Interviewer: The starting design is an 83-residue helical minibinder: NRFRKRYDELLDLFKEVLRRAGSRREVRRALRSLRRRLKFFIDFFEKKGDEEGEEEAEEFLDKAEDEFKRALKRLKKREEANQ

Its target is the NIF system FeS cluster assembly NifU C-terminal domain-containing protein: MLSPQEVNKSLDDIRPYIEADGGYLEFVEIDYNLDENIRMYYGVREKEEAAVVKVRLHGACSTCVMSAQTLKMGIERHLTTHFPEIVGVIQVE

Modelled complex:
């Protein structure tokens, strides 16, 4: 199982870019209990071990939905490249 | 590639933002904001040696700029019709 500390260390690589944009990235949890919709969305096979990382984005509000989705994409790319078990990133409120 | 789907979804969202924009100023602001964030990630992926991530983000930005040009043309035409 992935360590929250390792994931947070990886997210620290991105935080300067988010902070320069006036935002703040909060790590919430690593969730291994993927529901059917999430598994379908990320193409997770039935017996594949997979997780999503849940984050909360603060302060990114000039075109809030577009801004949040753009940041989520970059974070998702970074984490899935570093951690094969991570299939995606979900923004929570 | 799973990120092509993600970028297609993001482009659809940007197109909707541009469709709802009421002025050329709003259209330009939307692109500036998107470009700023994408350039953050392009620089990040470059520094990490993720050439594929860098190229995907650059390709997306090119597509977004094409949508931006179309939106400007639409709003210019609308403004001329209203004069």
């Amino acid at each position: 199982m992935l360590s929250p500390q390792e994931v947070n260390k990886s997210l620290d690589d991105i935080r300067p870019y988010i902070e320069a944009d006036g935002g703040y990235l909060e790590f919430v949890e690593i969730d291994y209990n993927l529901d059917e919709n999430i598994r379908m969305y990320y193409g997770v096979r039935e017996k594949e071990e997979a997780a999503v990382v849940k984050v909360r984005l603060h302060g990114a509000c000039s075109t809030c939905v577009m801004s949040a989705q753009t940041l989520k994409m970059g974070i998702e790319r970074h984490l899935t490249t570093h951690f094969p078990e991570i299939v995606g990133v979900i923004q929570v409120e | 590639n799973r990120f092509r789907k993600r970028y297609d979804e993001l482009l659809d969202l940007f197109k909707e933002v541009l469709r709802r924009a009421g002025s050329r100023r709003e259209v330009r602001r939307a692109l500036r904001s998107l470009r700023r964030r994408l350039k953050f990630f392009i620089d990040f992926f470059e520094k990490k040696g993720d050439e594929e991530g860098e190229e995907e983000a650059e390709e997306f930005l090119d597509k977004a700029e094409d949508e931006f040009k179309r939106a400007l043309k639409r709003l210019k035409k609308r403004e001329e019709a209203n004069q």

How does the binder sit?

Designer: Its first helix lies across target Met66, Gln69 and Met73. The second covers target Ile14, Tyr17, Leu71 and His78, and the third offers acidic side chains to target Arg77. These structures and every change in binding are computed, not measured.

Interviewer: Binder Arg37, on helix two, salt-bridges target Asp21, hydrogen-bonds to Ser67 and touches Thr70 and Leu71. Tell me whether R37L affects binding.

Designer: It seems to: predicted binding improves, and this mutant becomes the incumbent, the base for further edits. Leucine nestles among target Tyr17, Ser67, Thr70 and Leu71, a partly nonpolar patch that may suit a neutral side chain.

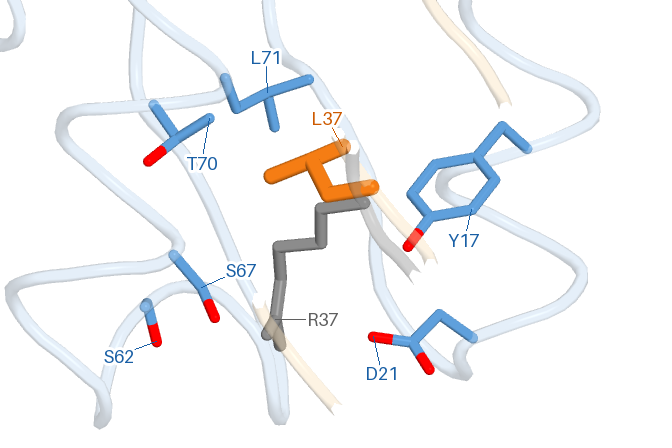
R37L near target Tyr17, Asp21, Ser67 and Leu71, with the old side chain gray, the new orange and target residues blue. Each close-up shows one of several predicted models, with close polar atoms joined by dashes; the discussion ignores those that don't recur across predictions.

Interviewer: Binder Ser33, a turn earlier, has no stable contact. How does S33T alter recognition?

Designer: Predicted recognition is essentially unchanged, so the incumbent stays. Threonine only grazes target Tyr17 and Ser67, probably too lightly to matter.

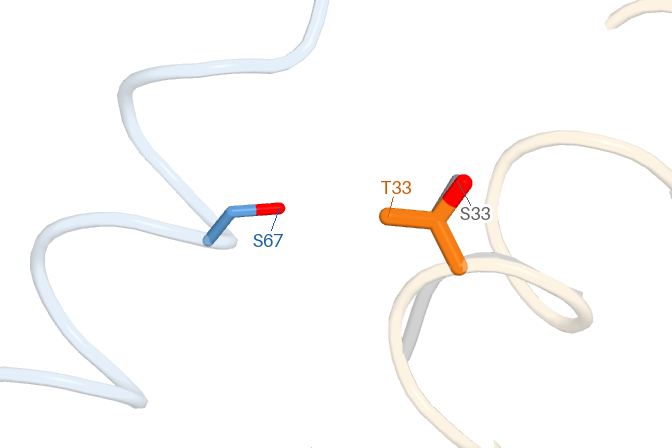
S33T beside target Ser67.

Interviewer: Binder Phe14 touches target Met66, while binder Phe45 and the loop's Asp50 engage target Arg77. In the model, does F14T/F45W/D50W tighten or loosen the complex?

Designer: It loosens it greatly. Thr14 still meets target Met66, Trp45 touches target Gly74 and Arg77, and Trp50 reaches target His78, Thr81 and His82. Losing Phe14's ring or Asp50's salt bridge may outweigh the added contacts.

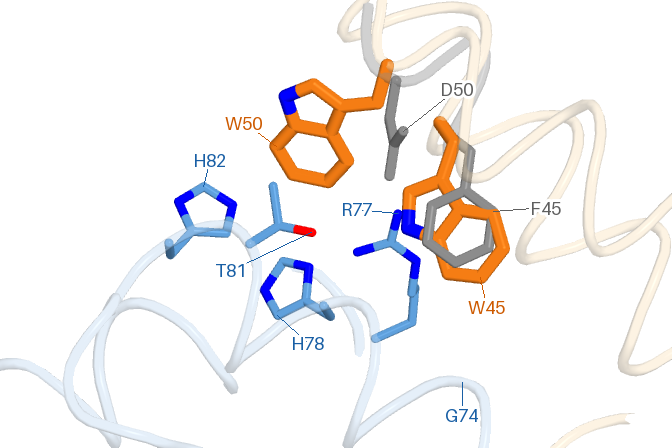
F45W/D50W with target Gly74, Arg77, His78, Thr81 and His82.

Interviewer: On helix two, Lys39 has no lasting contact, and Phe44 touches target Asp13, Ile14 and His78. True or false: K39R/F44L binds less tightly than the incumbent.

Designer: False; it is predicted to bind more tightly, and both edits carry forward. Arg39 remains uninvolved, Leu44 keeps only target His78, and Leu37's backbone gains a hydrogen bond to target Tyr17. Perhaps the helix settles better, though neither edit is tested alone.

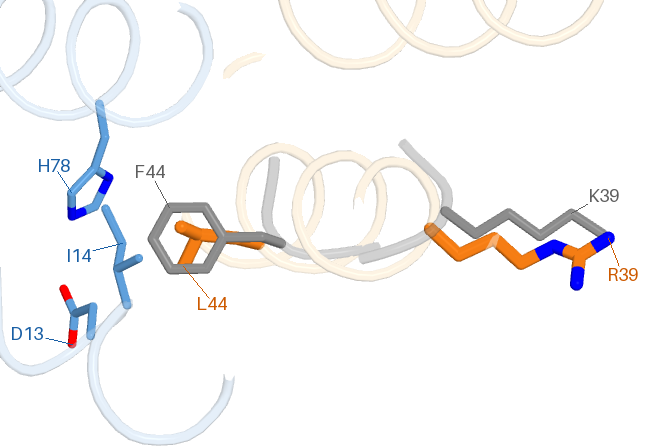
K39R/F44L with target Asp13, Ile14 and His78.

Interviewer: Binder Phe14, Leu44 and Asp50 meet target Met66, His78 and Arg77, respectively. Does F14H/L44F/D50A affect binding?

Designer: Apparently so: modelled binding weakens. His14 retains target Met66 and Phe44 regains target Asp13 and Ile14, but Ala50 loses the salt bridge. That loss, histidine's polarity or the restored bulk could be responsible.

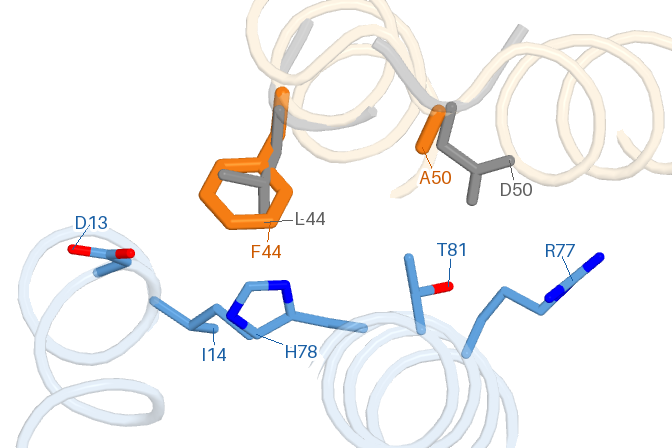
L44F/D50A with target Asp13, Ile14, Arg77 and His78.

Interviewer: Binder Leu37 occupies the patch beside target Ser67. On helix three, Gly53 brushes target Arg77 and Asp66 has no regular partner. How does L37N/G53A/D66K alter recognition?

Designer: Predicted recognition improves, making this the incumbent. Asn37 hydrogen-bonds to target Tyr17, Ser67 and Thr70, Ala53 rests against target Arg77, and Lys66 stays uninvolved. The amide plausibly suits those hydroxyl groups, and alanine favors helices, but their contributions can't be separated. Binder Asp50's salt bridge disappears, so it seems dispensable.

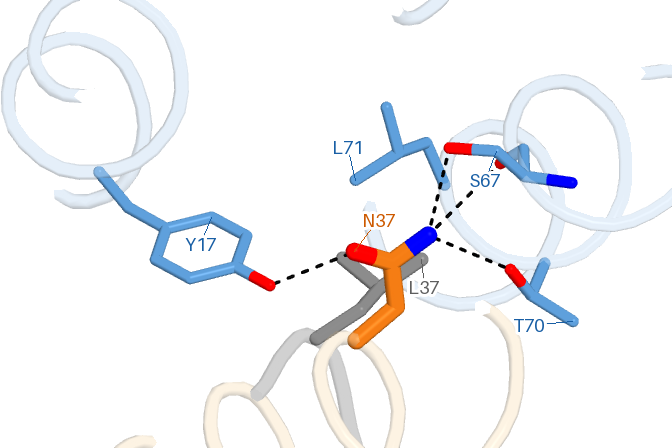
L37N among target Tyr17, Ser67, Thr70 and Leu71.

Interviewer: Glu9, on helix one, hydrogen-bonds to target Tyr41. Does E9A tighten or loosen the complex?

Designer: Neither; modelled binding is about the same, and Glu9 stays. Alanine gives up the contact, suggesting it contributes little.

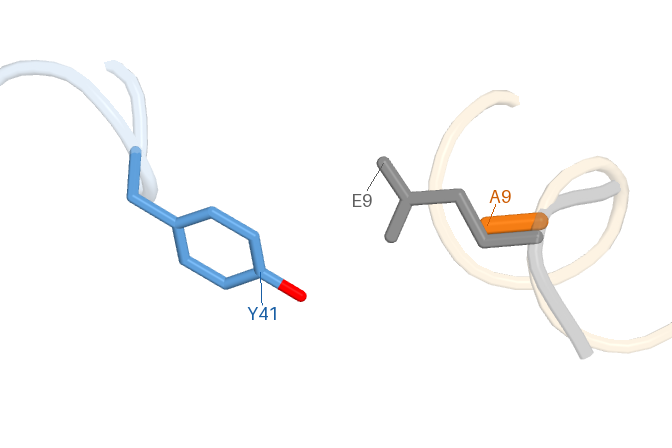
E9A beside target Tyr41.

Interviewer: Binder Phe3 touches target Arg77 and Thr80, binder Asn37 holds its hydrogen-bond network, and neighboring Leu38 meets target Thr70. True or false: F3S/N37Y/L38Q binds less tightly.

Designer: False; predicted binding is roughly equal, and the incumbent stands. Ser3 and Gln38 hardly reach the target, while Tyr37 fills the patch and hydrogen-bonds to target Asp21, possibly offsetting the losses.

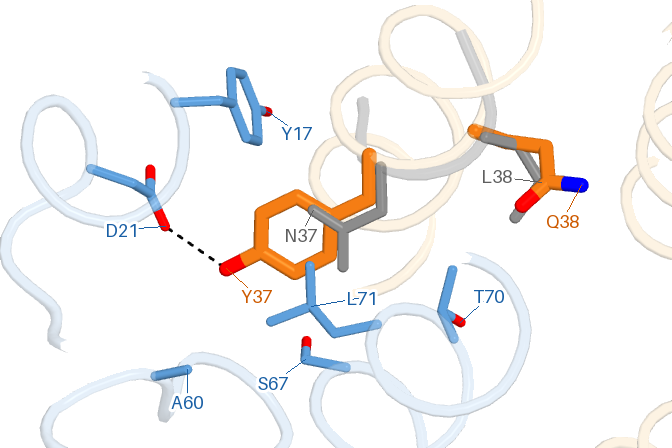
N37Y/L38Q with target Tyr17, Asp21, Ser67 and Thr70.

Interviewer: Binder Lys5 skims target Tyr41, and binder Leu10 touches target Gln69, Thr70 and Met73. Binder Phe41 sits against target Ile14, Leu71, Gly74 and Ile75. Tell me whether K5E/L10Q/F41M affects binding.

Designer: It seems to: predicted binding weakens sharply. Glu5 has no stable partner, Gln10 loses target Thr70, and Met41 reaches only target Thr70 and Gly74. Poorer hydrophobic packing is the likely cost.

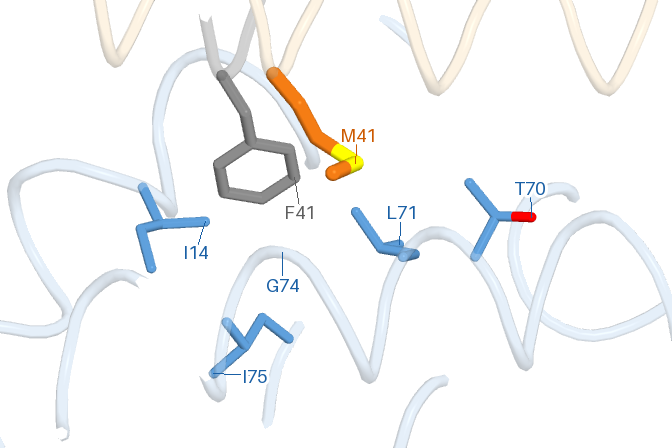
F41M with target Ile14, Thr70, Leu71, Gly74 and Ile75.

Interviewer: Binder Ser33 now grazes target Cys64, Met66 and Ser67. How does S33M alter recognition?

Designer: Hardly at all in the prediction, so serine stays. Methionine leans on target Cys64, apparently an edge contact worth little.

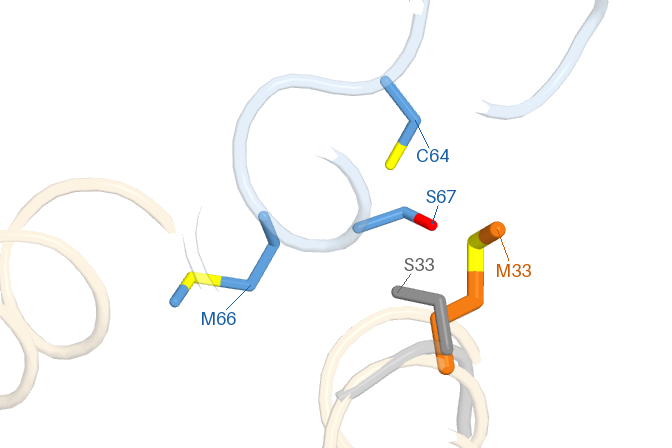
S33M near target Cys64, Met66 and Ser67.

Interviewer: Binder Arg2 skims target Thr80, Ile86 and Val87. Binder Asn37 bonds to the hydroxyl groups, and binder Phe45 covers target Arg77 and His78. Does R2M/N37Y/F45L tighten or loosen the modelled complex?

Designer: It loosens it considerably. Met2 touches target Thr80, Tyr37 again bonds to target Asp21, and Leu45 scarcely reaches target Arg77. Since Tyr37 is tolerated in another combination, suspicion falls on losing Phe45's ring or Arg2.

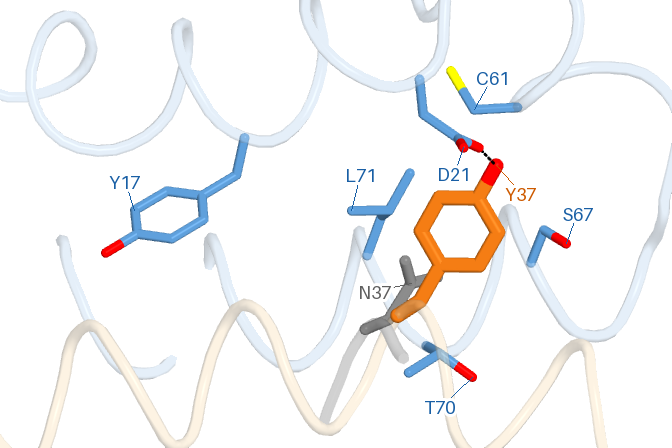
N37Y with target Asp21, Cys61, Ser67, Thr70 and Leu71.

Interviewer: Binder Glu9 bonds to target Tyr41, and Phe40, on helix two, spans target Ile14 and Tyr17. True or false: E9Q/F40A binds less tightly.

Designer: True, according to the prediction. Gln9 only brushes target Tyr41, and Ala40 keeps target Tyr17 but loses Ile14. Because E9A alone changes little, the missing ring is the likelier cause.

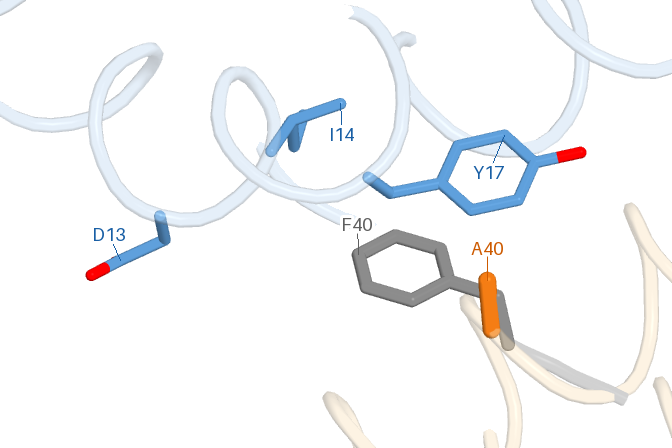
F40A near target Asp13, Ile14 and Tyr17.

Interviewer: Take those same binder residues plus Glu52, which grazes target Arg77 from helix three. Does E9W/F40L/E52Q affect binding?

Designer: It appears to: computed binding weakens greatly. Trp9 and Gln52 make only glancing contact, and Leu40 also touches target Tyr17 while missing Ile14. Leucine may lack the ring's reach, although the other edits could contribute.

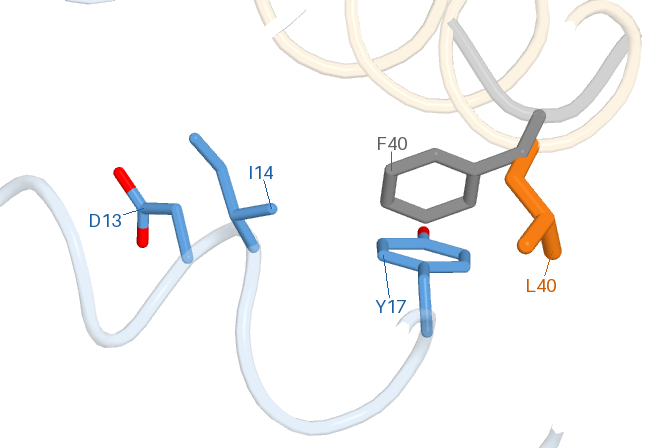
F40L near target Asp13, Ile14 and Tyr17.

Interviewer: On helix one, Tyr7 touches target Met73 and Leu13 touches target Met66 and Gln69. Binder Asn37 has its network. How does Y7L/L13A/N37Q alter recognition?

Designer: Predicted recognition worsens. Leu7 retains its partner, Ala13 nearly loses contact, and Gln37 hydrogen-bonds only to target Ser67. The longer amide may fit poorly, or alanine may cover too little.

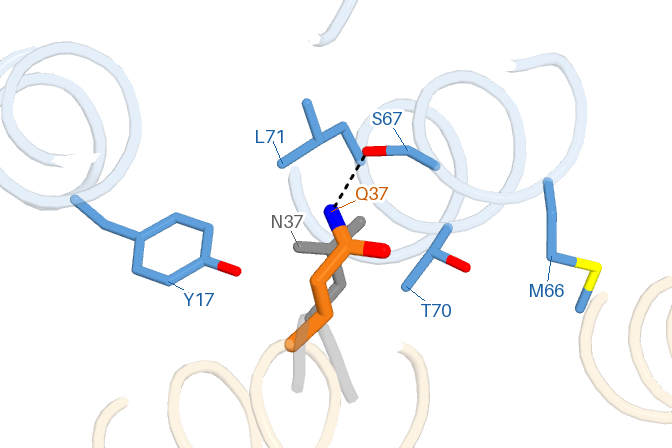
N37Q among target Tyr17, Ser67, Thr70 and Leu71.

Interviewer: Arg6, on helix one, salt-bridges target Glu76, bonds to Val87's backbone and touches Tyr42 and Met73. Binder Phe41 fills the site by target Ile14 and Leu71. Does R6W/F41M tighten or loosen the complex?

Designer: The modelled complex is much looser. Trp6 lies against target Gln69, Thr70 and Met73 without arginine's polar bonds, and Met41 shifts to target Thr70 and Met73. Either change could be costly.

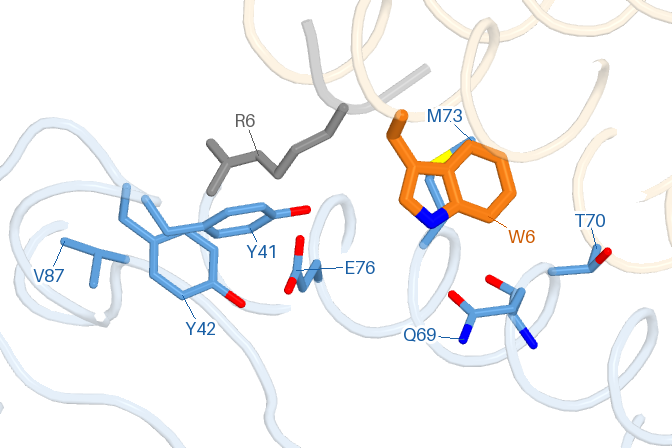
R6W with target Tyr42, Gln69, Met73, Glu76 and Val87.

Interviewer: Binder Phe3 meets target Arg77 and Thr80, while binder Arg6 and Glu9 engage target Glu76 and Tyr41. True or false: F3E/R6L/E9I binds less tightly.

Designer: True; predicted binding is far weaker. Glu3 touches target Arg77 and Ile9 target Tyr41, while Leu6 meets target Met73 and Glu76 without polar bonds. Binder positions 3 and 9 tolerate other edits, which points tentatively to losing Arg6.

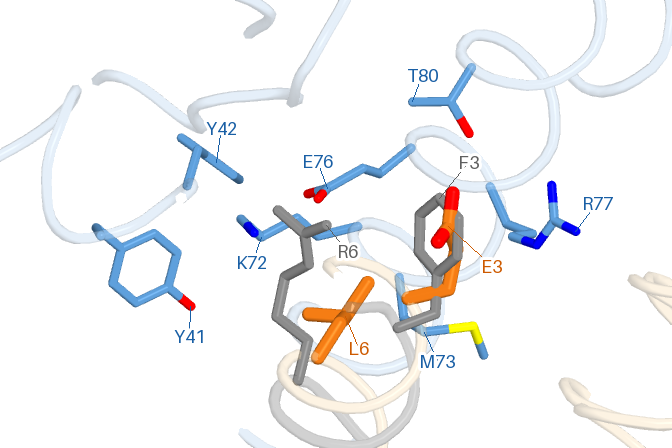
F3E/R6L with target Tyr42, Met73, Glu76, Arg77 and Thr80.

Interviewer: Which design is best overall?

Designer: The one carrying R37N/K39R/F44L/G53A/D66K, predicted to bind far better than the start, with a confidently modelled interface: NRFRKRYDELLDLFKEVLRRAGSRREVRRALRSLRRNLRFFIDLFEKKGDEEAEEEAEEFLDKAEKEFKRALKRLKKREEANQ

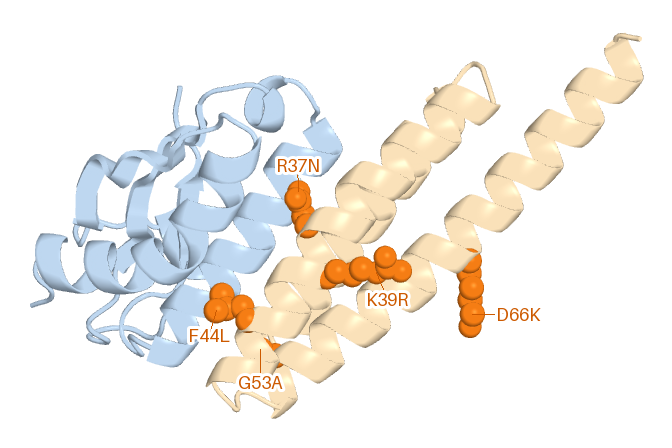
The final complex, with the target pale blue, the binder pale orange and side chains that differ from the start as orange spheres.

Interviewer: What does this target want from a binder?

Designer: The predictions favor phenylalanines at binder positions 40, 41 and 45, covering the target from Ile14 and Tyr17 across Leu71 to Arg77 and His78. They favor nonpolar side chains at binder 10, 13 and 14 along target Met66 to Met73, and arginine at binder 6 facing target Glu76. Binder 37 does well with a compact neutral residue, with asparagine in the best combination, alongside Leu44 and Ala53.

They discourage shrinking those rings, making helix one's nonpolar face polar, or replacing Arg6 with a hydrophobic residue, while single edits at binder 9 and 33 change little. Most of these preferences are inferred from combined edits, so each remains tentative.